# Reading the interface between a minibinder and PTS transporter subunit EIIB

An arginine on a β-strand stood out at this site, offering a charged tip for polar partners and a long stem for nonpolar ones. It belongs to the PTS transporter subunit EIIB of Pseudomonas protegens (the sequence may cover just one domain), the target of a 94-residue minibinder. Every structure and binding outcome described here was computed, not measured.

Target sequence: MAQAPVEEPPQVDISIHEAQQWLNALGGRDNLLQMDCVALTRLRVRVNNSRSLSEPALKGLGCQGMRRMEGDVWHVLIGEKAGGLQVALAGLLHREVGAGA

Starting binder: GYFDIKVEDKGDKLKIIIIPSEKLIENAYKGLNELYDELEKIIKKSGKPFLFIIKAPKDFEKYVNMIVKVLKDAVKFFLKNKKEPEIIVKMLNN

Predicted complex (target, then binder):
Amino acid sequence: MAQAPVEEPPQVDISIHEAQQWLNALGGRDNLLQMDCVALTRLRVRVNNSRSLSEPALKGLGCQGMRRMEGDVWHVLIGEKAGGLQVALAGLLHREVGAGA
Amino acid sequence: GYFDIKVEDKGDKLKIIIIPSEKLIENAYKGLNELYDELEKIIKKSGKPFLFIIKAPKDFEKYVNMIVKVLKDAVKFFLKNKKEPEIIVKMLNN
Repeated sequence: MAQAPVEEPPQVDISIHEAQQWLNALGGRDNLLQMDCVALTRLRVRVNNSRSLSEPALKGLGCQGMRRMEGDVWHVLIGEKAGGLQVALAGLLHREVGAGA
Repeated sequence: GYFDIKVEDKGDKLKIIIIPSEKLIENAYKGLNELYDELEKIIKKSGKPFLFIIKAPKDFEKYVNMIVKVLKDAVKFFLKNKKEPEIIVKMLNN
């Protein structure tokens, strides 16, 4: 079917199951200290321990590459899923805090 | 490439002209990622104030919005001082 026109970049919906897989690949809740969607294409994460990032798992989920910026800050290249993933991860982290996990 | 980027040193500022190519239609997100990386290089090479000009055909309007977002993020993360760069969009006749 022809895609519908959009005014802003569309967010790709990410299921909570897929978001959990990404969170695990990022080293789990305790490893993910900060996150942002940057440049529509990447998730910027500050992590507690860079060695807990699983590049094979991230690539299996669709990560196109990753780059260490400064210290324990990484850019994880995702493409069009980046915005939806950021929203889904934020929802996951909020639910665990607000719902008593 | 996905973009033609021209850098002009005006003495008191650096003028950066960003022109998307029609190749961007084929894979917008790959092009936007490459733009971000190229902007990092440009911004880190100079401490001058920046003037960014996006020149795009009229039918590229949705891509211009994406380019602006990428540009603002690149400025946010790579520009060391807090000077807000001027960003001008020039839509060209088709």

That arginine, target R42, faced helix 2 of the binder, while helix 3 lay across target V38, A39 and L40. Each trial applied one or more swaps to the best design so far, called the incumbent.

## Helix 2 around target R42

Trial 1 combined Y29N/N33W. Binder Y29 had rested against target L40, T41, G79 and E80, while N33 touched T41 and L77 and hydrogen-bonded to R42. Predicted affinity fell. N29 reached only T41 and G79, and W33 lay against R42, V76 and L77, with a backbone hydrogen bond to R42. Shrinking the tyrosine may have cost more than the tryptophan added, but the two effects could not be separated.

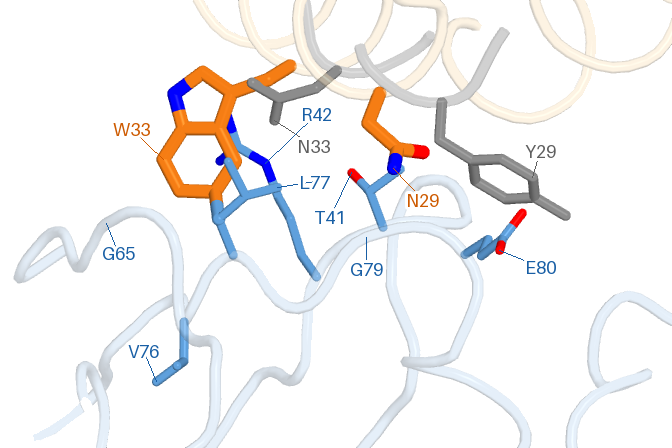
Y29N/N33W near target T41, R42, L77 and G79, with old side chains in gray, new ones in orange and target residues in blue. In every panel, a dashed line is a polar contact in that particular model; a bond that most other predictions lack is treated as absent in the text.

In trial 2, Y36K/D37S replaced a tyrosine that touched target V38, A39, R42 and H75 and an aspartate salt-bridged to R42. The pair was predicted to impair binding severely, and no reliable pose emerged. Removing a negative charge and adding a positive one beside an arginine plausibly made the surfaces repel.

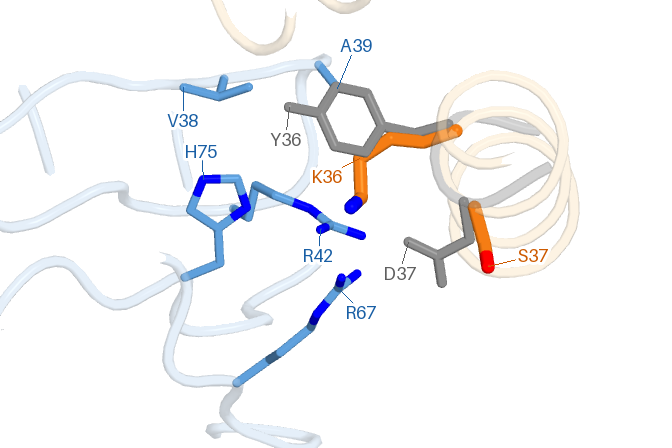
Y36K/D37S laid onto the earlier design's pose, beside target V38, A39, R42 and H75.

## Helix 3 across target V38, A39 and L40

Trial 3 was M66I, at a methionine contacting target P9 and L40. Predicted affinity dropped sharply. I66 kept L40 but not P9, and binder N33 lost target L77. These modest changes hardly explained so large a drop, though a β-branched side chain may fit this helical position less well than flexible methionine.

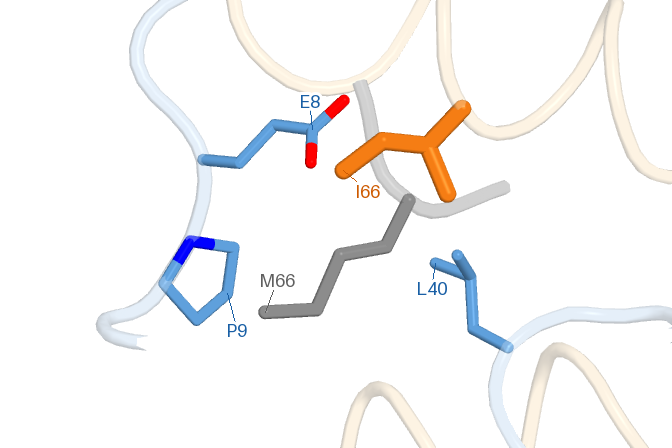
M66I beside target E8, P9 and L40.

Trial 4 tested D73F. The binder's aspartate had sat against target V38 and A39 and hydrogen-bonded to the A39 backbone. The swap was predicted to be strongly deleterious, leaving no dependable pose. Phenylalanine cannot accept a hydrogen bond from a backbone NH, and its ring may also have been too bulky.

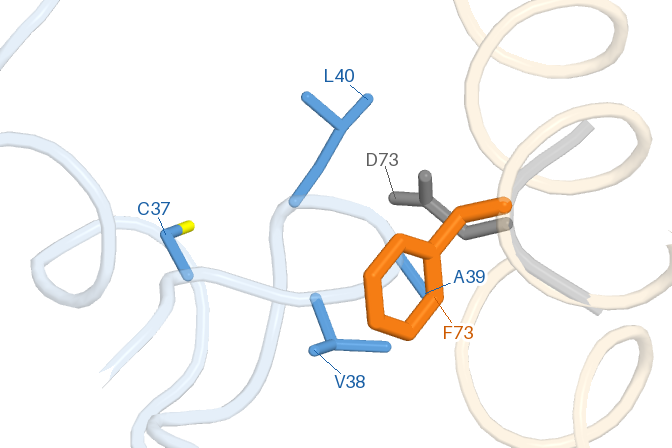
D73F laid onto the earlier design's pose, near target V38, A39 and L40.

D73E, in trial 5, lengthened the same A39-bonded side chain by a methylene. Predicted affinity fell steeply, and the binder again could not be placed with confidence. Since the charge was preserved, the position of the carboxylate probably mattered.

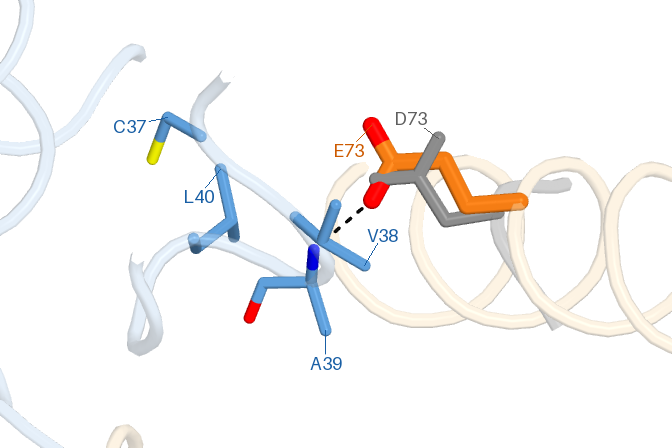
D73E next to target C37, V38, A39 and L40.

Trial 6 put a smaller polar residue against V38 and A39 with D73S. This was predicted to impair binding greatly, with the pose uncertain once more. Serine can form hydrogen bonds, but it probably lacked the reach and charge to stand in for aspartate.

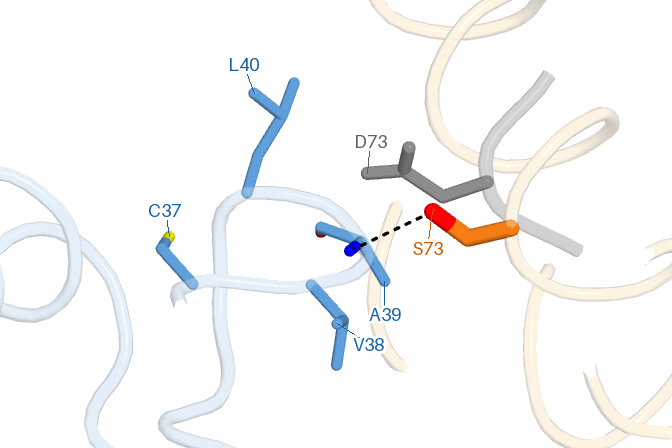
D73S beside target V38, A39 and L40.

## The strand face at target D36, V38 and R44

Trial 7 paired L24I/F77Y. Binder L24, in helix 1, had no stable target contact, whereas F77 lay on target V38 and R44. Predicted affinity rose, and this design became the incumbent. Y77 kept the ring's contacts and added a hydrogen bond to target D36, while I24 stayed out of the interface. Elsewhere, binder N33 gained a hydrogen bond to T41 and N65 met E7, while Y29 lost L40 and D73 lay less closely against A39. The new hydroxyl was the likeliest source of the gain, although neither swap was tested alone.

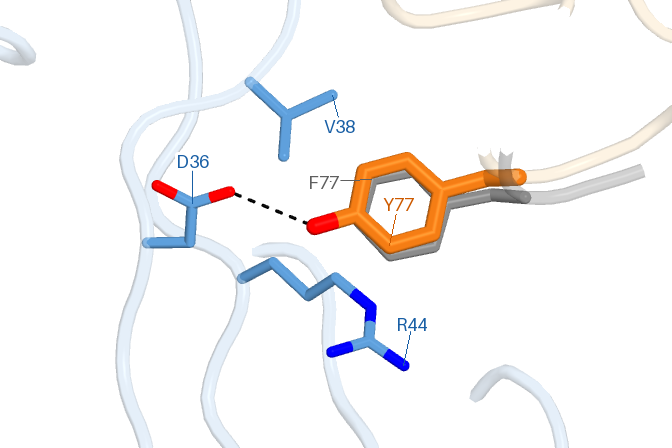
F77Y with target D36, V38 and R44.

## Target T41, A39 and the surrounding loops

Trial 8 introduced N33D, where the binder's asparagine hydrogen-bonded to target T41 and R42. The swap was predicted to be neutral, so the incumbent stayed. D33 retained T41 and formed a salt bridge with R42. That bridge may have added little because binder D37 already paired with the arginine.

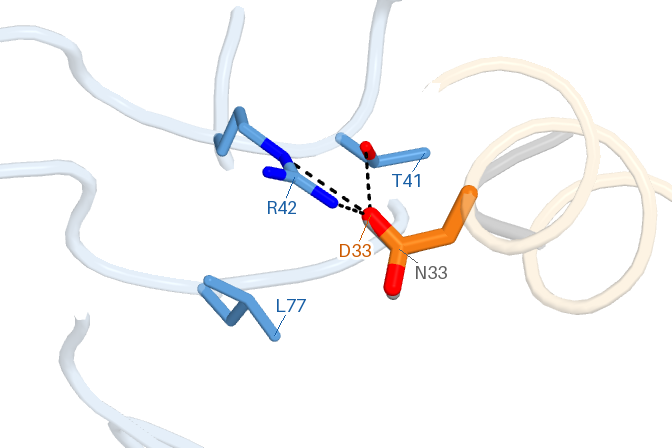
N33D near target T41, R42 and L77.

Trial 9 made Y36H/V70T, changing the tyrosine against target V38, A39, R42 and H75 and the valine against A39. Predicted affinity fell a long way. H36 lost H75 but hydrogen-bonded to R42, and T70 still touched A39. Both swaps brought more polarity next to the alanine's methyl group, which may have been costly to bury, though either could have dominated.

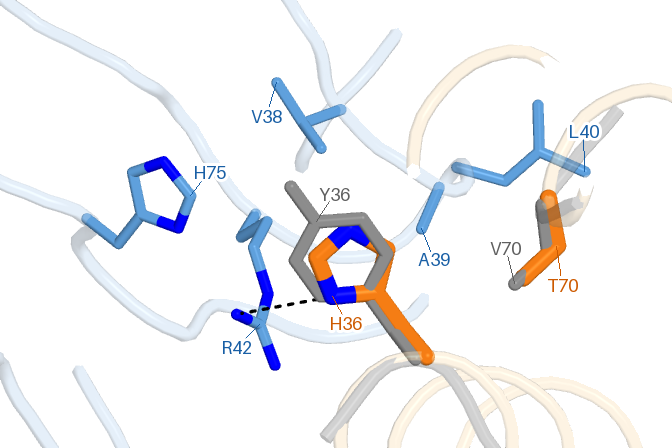
Y36H/V70T around target V38, A39, R42 and H75.

Y29K followed in trial 10. In the incumbent, this tyrosine touched target P9, T41 and E80. The swap was predicted to be highly deleterious. K29 retained only T41 and made no salt bridge with E80, suggesting that a broad ring served this patch better than a potentially complementary charge.

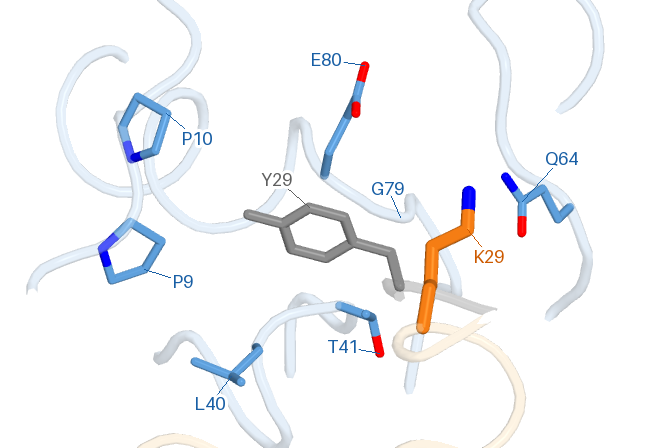
Y29K among target P9, L40, T41, G79 and E80.

Trial 11 combined V70I/D73K, replacing the valine on target A39 and the aspartate that touched V38 and bonded to the A39 backbone. The pair was predicted to impair binding. The binder shifted, with I70 reaching A39 and L40, and K73 touching V38 and salt-bridging to target D36. The backbone hydrogen bond was gone, and the new pairing perhaps made up for only part of it.

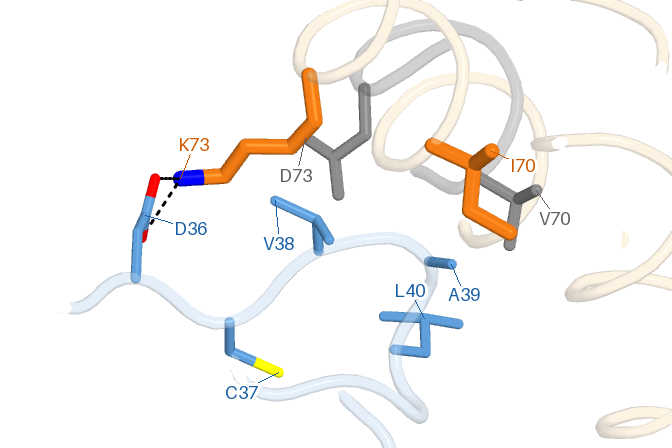
V70I/D73K beside target D36, V38, A39 and L40.

In trial 12, Y29W/K62Y changed the tyrosine against target P9, T41 and E80 and a lysine against E7. Predicted affinity declined. W29 kept the tyrosine's partners and added L40, but Y62 only grazed E7, and binder N33 lost its hydrogen bond to T41. Losing a positive charge near the target's acidic N-terminal stretch may have hurt, so the tryptophan's own effect remained unknown.

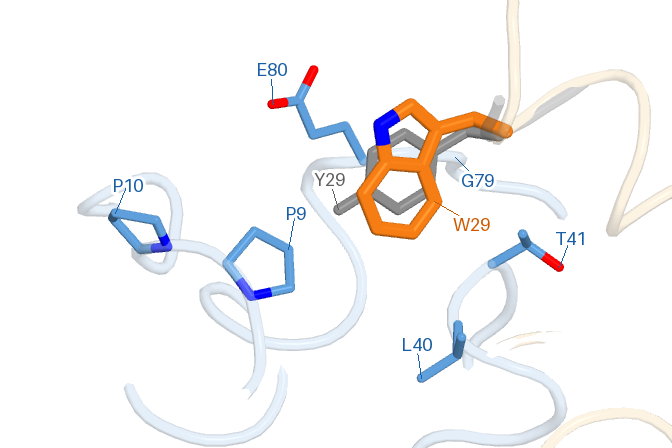
Y29W near target P9, L40, T41 and E80.

Trial 13 was Y36L alone, at the binder tyrosine spanning target V38, A39, R42 and H75. It was predicted to improve binding and was carried forward as the new incumbent. L36 touched only A39 and R42. Binder Y29 regained L40 and D73 settled back against A39, while the hydrogen bonds from N33 to T41 and from Y77 to D36 disappeared, although Y77 still touched D36. A compact, nonpolar side chain may have let the helices seat better, which would also fit the poor predictions for the pairs containing lysine or histidine here.

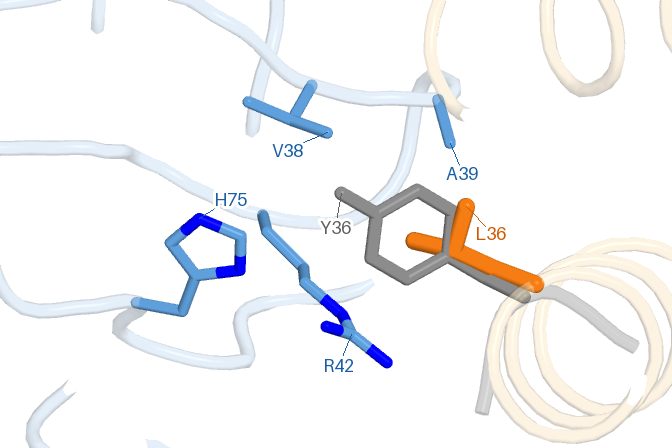
Y36L with target V38, A39, R42 and H75.

Trial 14 brought K69H/D73I. Binder K69 had leaned on target L40, and D73 still met V38 and bonded to the A39 backbone. Predicted affinity plunged, and no trustworthy pose was found. Isoleucine cannot make that hydrogen bond, so the result matched the earlier swaps at 73, and the histidine's contribution could not be judged.

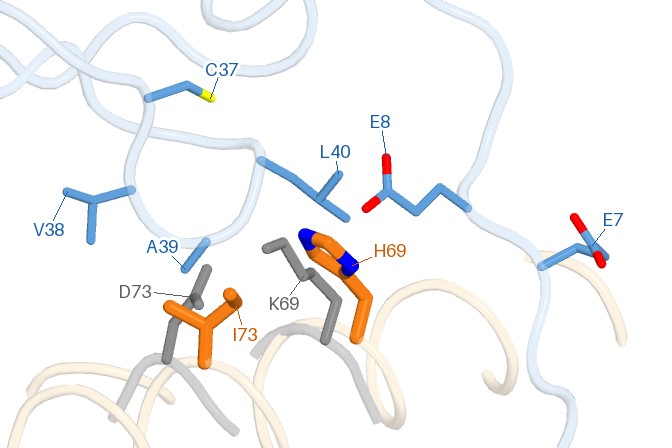
K69H/D73I near target V38, A39 and L40.

## Target R67 and the A39 loop

Trial 15, E40D, shortened the binder glutamate that salt-bridged to target R67. The swap was predicted to impair binding heavily. D40 held no lasting target contact, presumably because its carboxylate no longer reached the arginine.

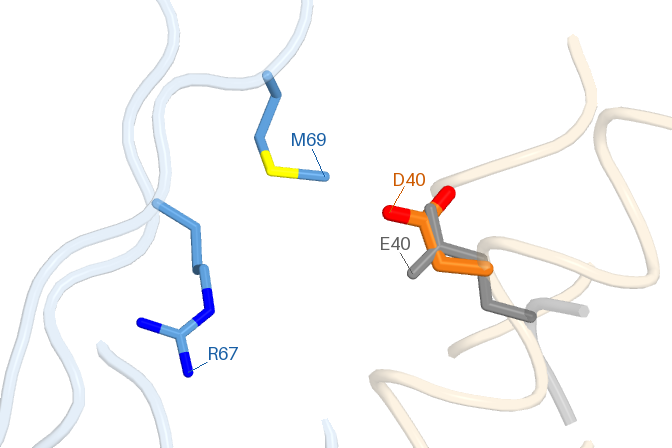
E40D beside target R67 and M69.

In trial 16, E40S/N65R replaced that same R67 partner along with an asparagine that brushed target V6 and E8. The combination was predicted to be deleterious. Neither new residue made a persistent contact, but binder D37 picked up a salt bridge to R67, and binder K44 no longer sat near that like charge. This rearrangement may explain why the loss was milder than with E40D.

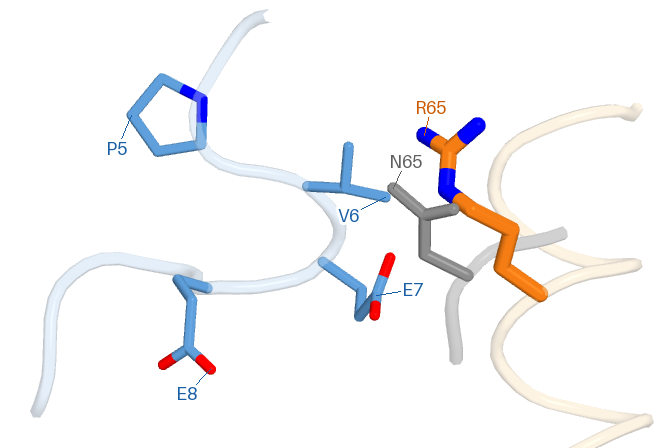
N65R near target V6, E7 and E8.

Trial 17 trimmed the binder valine resting on target A39 with V70A. Predicted affinity fell drastically, and the model gave no convincing pose. An alanine facing another alanine probably left a gap in the middle of the interface.

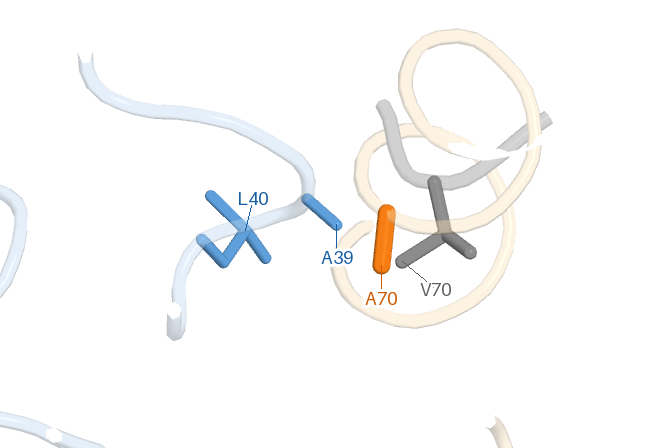
V70A next to target A39 and L40.

## The resulting interface

The best design was the incumbent from trial 13, carrying L24I/Y36L/F77Y. It had a confidently modelled interface and was predicted to bind far better than the start.

Final binder: GYFDIKVEDKGDKLKIIIIPSEKIIENAYKGLNELLDELEKIIKKSGKPFLFIIKAPKDFEKYVNMIVKVLKDAVKYFLKNKKEPEIIVKMLNN

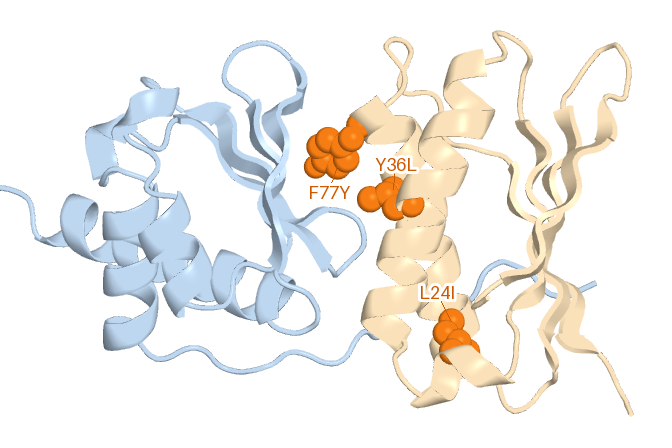
The final complex, with the target in pale blue, the binder in pale orange and side chains that differ from the start as orange spheres.

The predictions favored a snug fit around target A39, with binder D73 bonded to its backbone and nonpolar V70 and L36 against it. Nearby, they favored methionine over isoleucine at 66, against target L40, and an aromatic ring at 29 over T41 and the G79–E80 loop. Tyrosine at 77 suited target D36, V38 and R44, though its gain came together with L24I and its hydrogen bond did not persist.

For the target's arginines, the preferred arrangement was a glutamate at binder position 40, long enough to reach R67, with D37 and either asparagine or aspartate at 33 facing R42. The changes to avoid, by these predictions, were replacing D73 even with glutamate, shortening E40 or V70, putting lysine at 29, and probably adding polarity at 36 or 70.